Binder design against a Roadblock/LAMTOR2 domain protein

The target was a Roadblock/LAMTOR2 domain-containing protein from Oceanospirillaceae.

Target sequence: MDDFSEHSSHPKASQVRSILRGLIASSGGAVDAAATMTTDGLIIGSALKDNMDQDLFAAMNASLLVLAEKASGEVDIGNLKQVMVMGDKGLMLLTHVGHDAVLALATDPKANLGKILLDTNKTVSRLRELLA

Starting minibinder: MSETEKMAVKIAEEFGKDKKVYPIKLFFESKETGDDIFLIAVFDSKTNRLLHLYLVFKEGGEVKVRELPVN

Folding the sequences together gives this model.
Amino acid sequence: MDDFSEHSSHPKASQVRSILRGLIASSGGAVDAAATMTTDGLIIGSALKDNMDQDLFAAMNASLLVLAEKASGEVDIGNLKQVMVMGDKGLMLLTHVGHDAVLALATDPKANLGKILLDTNKTVSRLRELLA
Amino acid sequence: MSETEKMAVKIAEEFGKDKKVYPIKLFFESKETGDDIFLIAVFDSKTNRLLHLYLVFKEGGEVKVRELPVN
Repeated sequence: MDDFSEHSSHPKASQVRSILRGLIASSGGAVDAAATMTTDGLIIGSALKDNMDQDLFAAMNASLLVLAEKASGEVDIGNLKQVMVMGDKGLMLLTHVGHDAVLALATDPKANLGKILLDTNKTVSRLRELLA
Repeated sequence: MSETEKMAVKIAEEFGKDKKVYPIKLFFESKETGDDIFLIAVFDSKTNRLLHLYLVFKEGGEVKVRELPVN
């Protein structure tokens, strides 16, 4: 029986993966990992630069989103757009893609943040159109 | 470094090696520049159990810290 999917059963998984590989390539080495996932942690598509476990990556980012949404409920200042975890070995960035999805990135600590945010916005726009 | 970021660092420095401390910056769609909001998540290093959540924000020109329930 040969009915498995190597990455994801989502019908747009390969197109998402292509968009994310483009982001990584254009980053000049700054982006180590990228995934698009549902807000409850199901991977739609991913592109990992290193030998990173994509299910673990998605689970950690879903947990982070839950914490950020919990905190957002304590402060009435609008809709949460982005979450950034700042570490000495890199950044983890989560950005909403419409209502039901997020783009998760892991970056090198020396990455140019301005460029990363610009590339993120462009990628979110492409993903929003694809997943709409 | 913003005042909220300085406070977030100060809170994180209160915990020793038996804790994992994650400063998390939050951005909101309607937020103006200059008002950083941080969430500090503190986990037990051995069990990975969430122990504390601190929300660090500016209100009325002053940095405030609010501990959120973790249960």

All structures and binding outcomes here were computed, and none came from experiment.

Round 1 changed the binder's F to N at position 27, which was predicted to be strongly deleterious relative to the starting design, the initial reference. F27, in the first strand, had made backbone hydrogen bonds with target K81 and Q82 and rested against Q82 and M84. With asparagine, no reliable complex emerged, perhaps because this residue is a poor strand former.

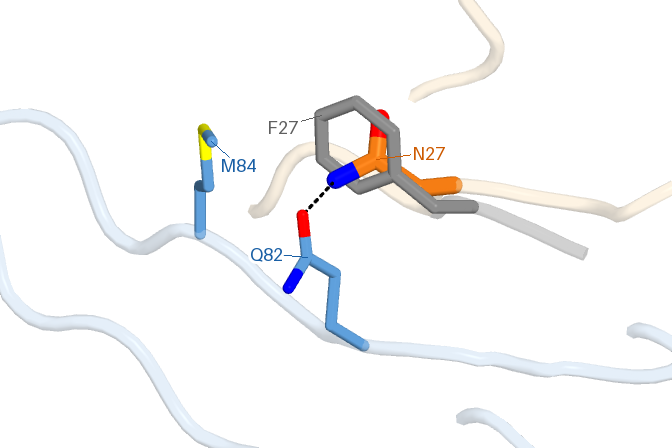
F to N at position 27 near target Q82 and M84, with the old side chain gray, the new one orange and target residues blue. Dashes in these pictures mark polar contacts in a single prediction; the text counts only contacts that most of the models share.

In round 2, P to I at position 23 was predicted to be beneficial and entered the reference. The proline had a backbone hydrogen bond with target M86, whereas isoleucine only brushed M84, V85 and M86. These contacts did not explain the gain, though isoleucine generally suits a strand better.

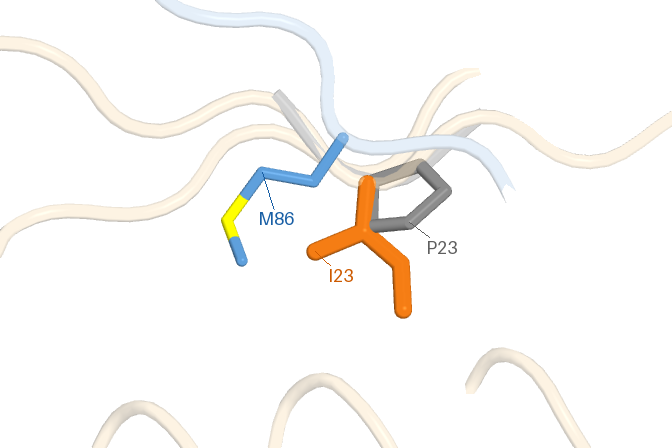
P to I at position 23, beside target M86.

Round 3 combined Y to L at position 22 with K to M at position 25. The pair was predicted to be beneficial, and both were kept. Leucine settled against target V85, which tyrosine had only grazed. Methionine retained the backbone bond to target M84 and added nonpolar contact with it. The binder also shifted, bringing its V9 and E13 against target L113 and its K19 against D88, while losing contacts with target L64 and A68. Neither change could be credited alone.

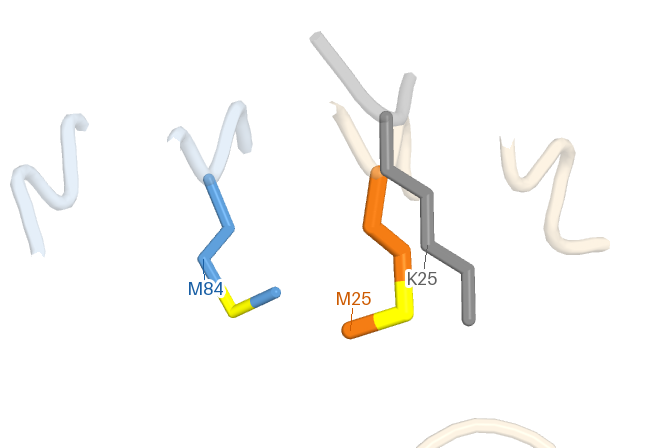
K to M at position 25, beside target M84.

Round 4 paired V to H at position 21 with L to Y at position 22, for a deleterious predicted effect. Position 21 stayed peripheral, near target G87, while tyrosine gave up leucine's contact with V85. That loss may have mattered, but the histidine could also have contributed.

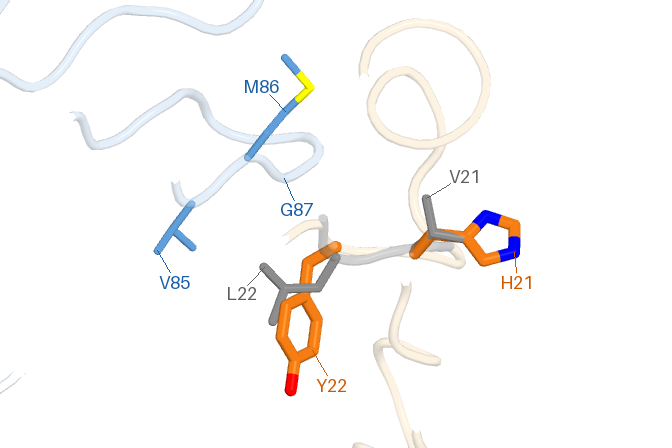
V to H at position 21 and L to Y at position 22, with target V85, M86 and G87.

F to H at position 28, in round 5, was predicted to be strongly deleterious. Phenylalanine had lain among target S72, I77, G78, N79 and L80. Histidine gained a hydrogen bond to S72, but the binder moved and lost its contacts with target L113 and D88. A polar ring probably sat poorly beside the nonpolar I77 and L80.

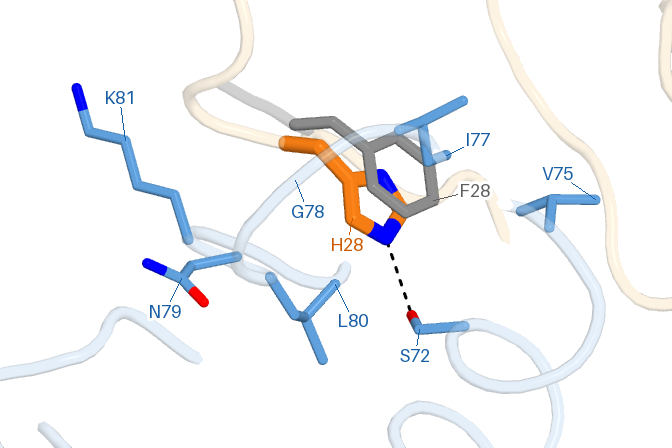
F to H at position 28, with target S72, I77 and L80 among its neighbors.

Round 6 tried F to L at position 28, a change predicted to be beneficial and carried forward. Leucine kept the contacts with target I77 through L80, suggesting that this site needed nonpolar character but no ring. Elsewhere, binder F27 gained contact with target M84 and L117, and binder D36 formed a salt bridge with K81.

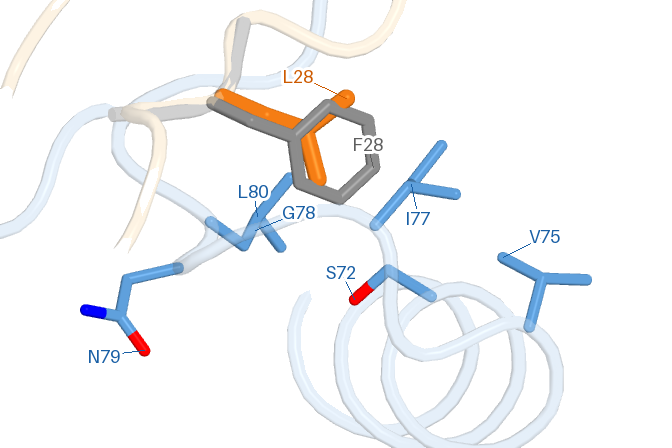
F to L at position 28, near target S72, I77 and L80.

For round 7, V to Q at position 9, the prediction was strongly deleterious. Valine, in the binder's first helix, had leaned on target L113. Glutamine reached L117 as well, but the contacts just gained by binder F27 and D36 disappeared. Placing a polar amide against these leucines was probably costly.

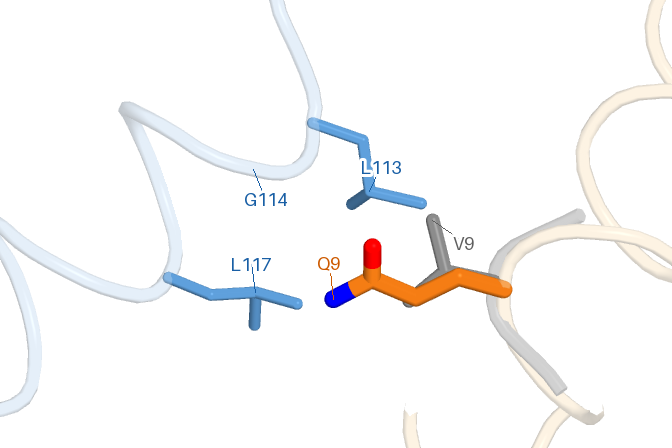
V to Q at position 9, facing target L113, G114 and L117.

In round 8, A to V at position 12 was predicted to be neutral and was not kept. Alanine in this helix had scarcely reached target M84 and M86. Valine met both, along with L113, yet the extra contact brought no evident benefit.

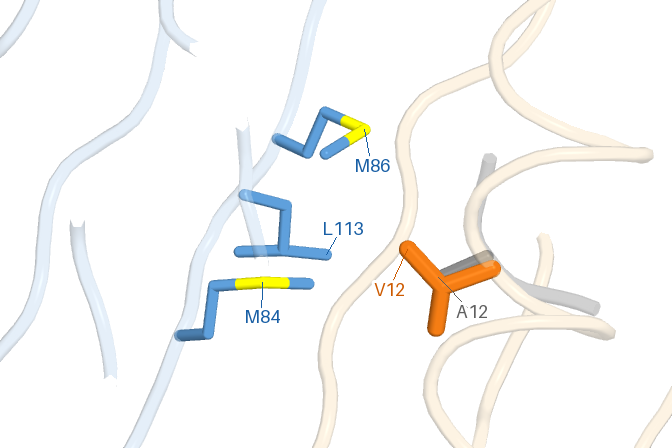
A to V at position 12, with target M84, M86 and L113.

Round 9 changed L to I at position 55, in the third strand. The predicted effect was neutral, and leucine stayed. Both side chains only skimmed target I77, so their shape probably mattered little.

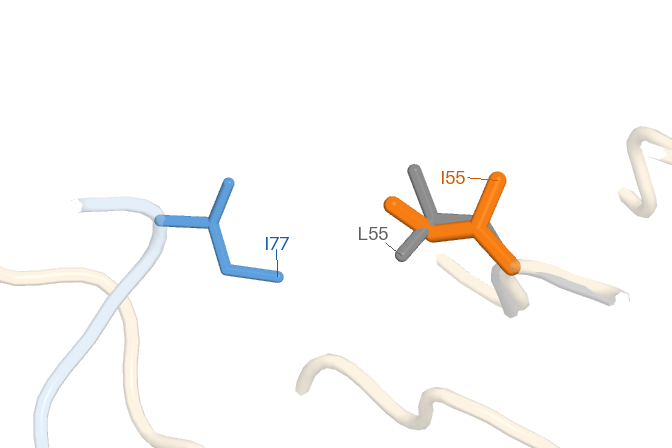
L to I at position 55, near target I77.

Round 10, F to Y at position 27, came out neutral in the prediction and was set aside. Tyrosine preserved the backbone bonds to target K81 and Q82, but traded contact with M84 and L117 for contact with K81. The salt bridge from binder D36 also vanished. The lost contacts thus appeared dispensable.

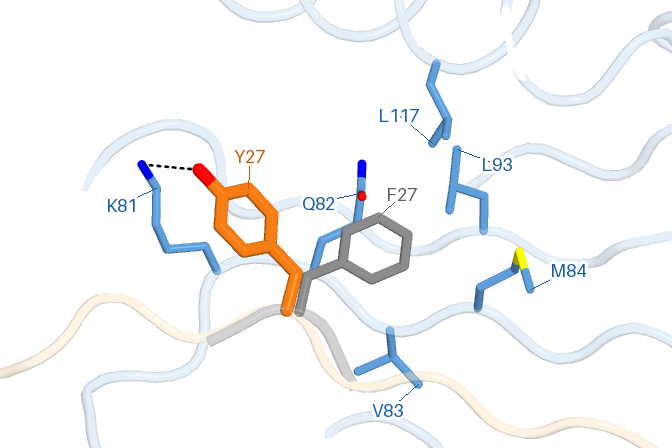
F to Y at position 27, with target K81, Q82, M84 and L117.

E to K at position 29 was predicted to be deleterious in round 11. Both residues bonded to the backbone of target N79 and lay against K81, but the change put a positive charge beside that lysine, making repulsion a plausible cause. Binder F27 also lost target M84, and the D36 salt bridge broke.

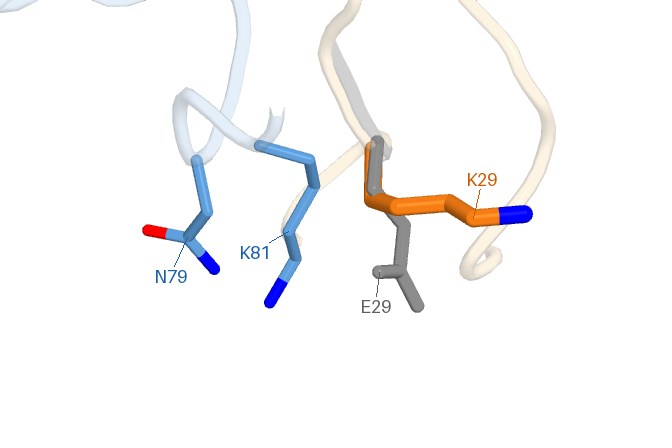
E to K at position 29, beside target N79 and K81.

Round 12 changed D to N at position 36, in the second strand, with a neutral predicted result that left the reference unchanged. Asparagine lost the salt bridge to target K81 and found no lasting partner, suggesting that this bridge contributed little.

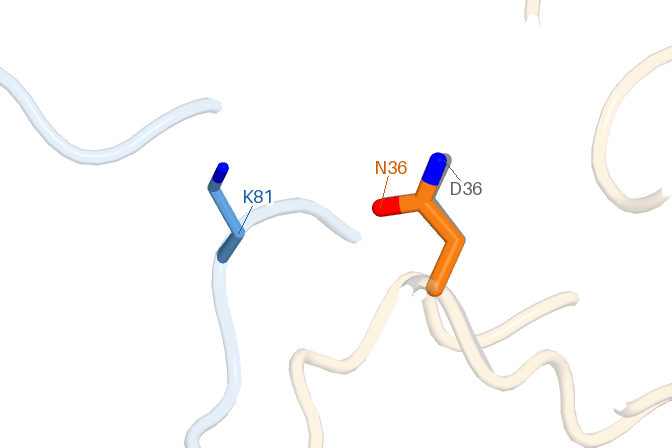
D to N at position 36, near target K81.

In round 13, F to K at position 27 was predicted to be beneficial and joined the reference. Lysine kept the backbone bonds to target K81 and Q82 and side-chain contact with Q82, while giving up M84 and L117. Binder E29 replaced D36 as the salt-bridge partner of K81, which may have helped. Taken with the asparagine and tyrosine results, this suggested that position 27 needed to support strand pairing but did not need to be hydrophobic.

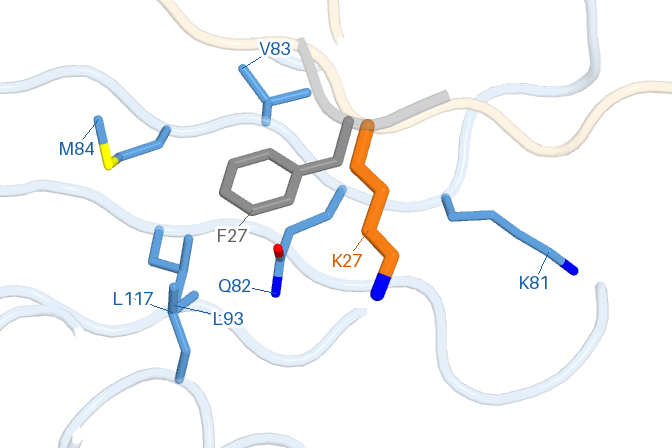
F to K at position 27, with target K81, Q82, M84 and L117.

Round 14 combined K to N at position 27 with L to H at position 28 and was predicted to be strongly deleterious. The old residues had gripped target S72 and I77 through Q82, but the variant could not be placed dependably on the target. Each new residue had already fared badly alone, so both may have contributed.

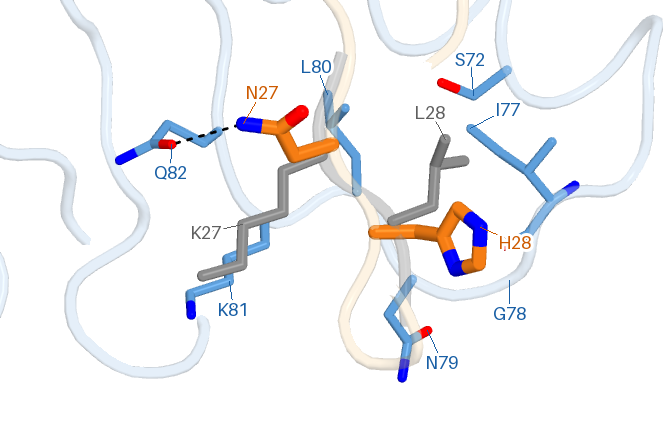
K to N at position 27 and L to H at position 28, near target S72 and I77 through Q82.

Round 15 brought E to M at position 5 and I to L at position 23, together predicted to be deleterious. Position 5 remained marginal near target Q82 and lost a faint touch on L117. Leucine kept the backbone bond and side-chain contact that isoleucine by then made with target M86, and binder M1 gained contact with G114. The contacts offered no clear explanation.

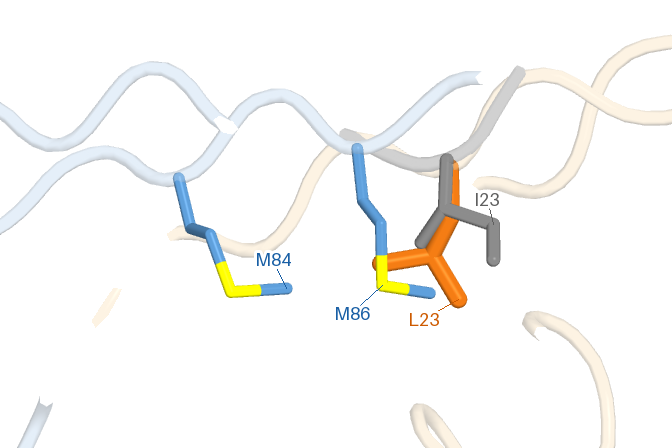
I to L at position 23, with target M84 and M86.

In round 16, L to Q at position 22 with L to G at position 39 gave a strongly deleterious prediction. Glutamine left target V85 and only grazed M86 and G87, while glycine lost leucine's light contact with target V75. Glycine may also have destabilized the binder's second strand, and the two effects could not be separated.

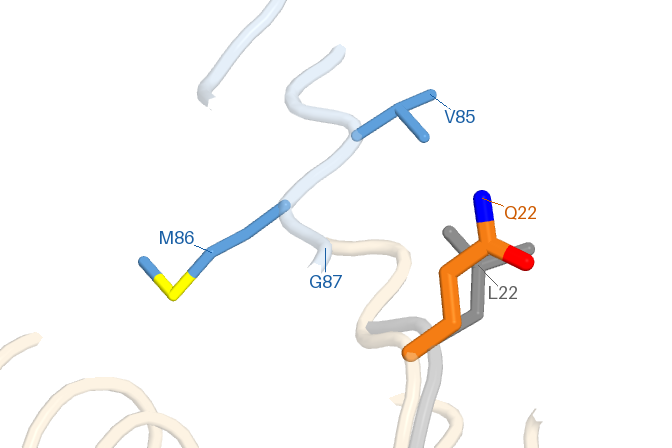
L to Q at position 22, with target V85, M86 and G87.

Round 17 tested A to V at position 12 on the updated reference. It was again predicted to be neutral, and alanine stayed. Valine firmed up slight contacts with target M86 and L113, to no apparent advantage.

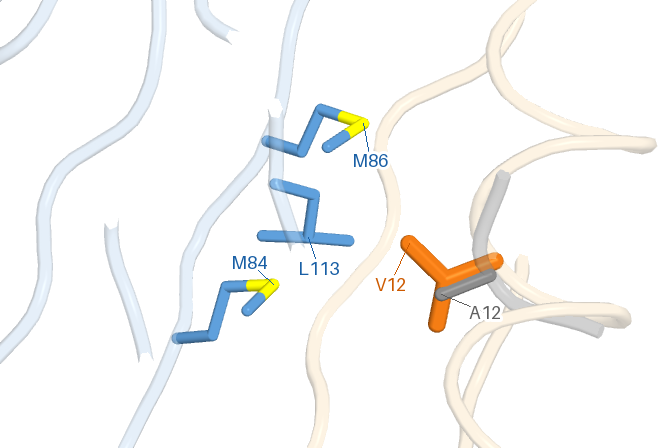
A to V at position 12, beside target M84, M86 and L113.

The best design was the reference from round 13, carrying L22, I23, M25, K27 and L28. It was predicted to be far better than the start, with a confidently modelled interface.

Final sequence: MSETEKMAVKIAEEFGKDKKVLIIMLKLESKETGDDIFLIAVFDSKTNRLLHLYLVFKEGGEVKVRELPVN

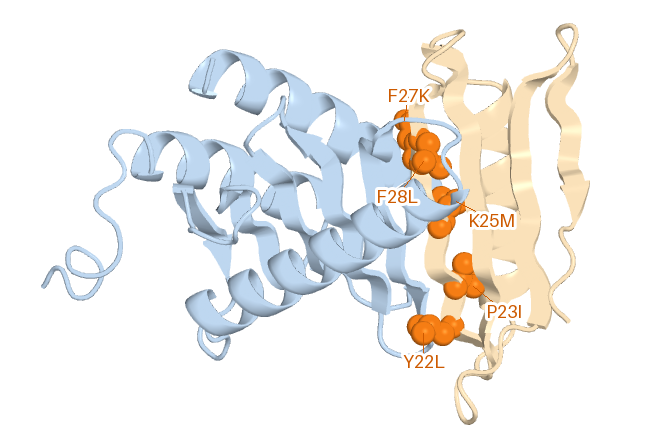
The final complex, with the target pale blue, the binder pale orange and side chains that differ from the start as orange spheres.

Overall, the predictions favored a binder strand paired along target N79 to M86, with backbone hydrogen bonds from binder positions 23, 25, 27 and 29. Isoleucine was preferred to proline at 23. Leucine at 22 and methionine at 25, tested together, suited target V85 and M84, and the unchanged binder I24 and L26 added nonpolar contact with V85, V83 and L80. Position 28 did best with leucine against target I77 and L80, position 27 with lysine beside Q82, and position 29 with glutamate beside K81. On the helix, valine at 9 suited target L113.

The predictions argued against asparagine at 27, histidine at 28, glutamine at 9 and lysine at 29. Replacing leucine at 22 and placing glycine at 39 also looked unfavorable, though only in combined changes. The conservative changes at 12, 36 and 55 made no appreciable predicted difference.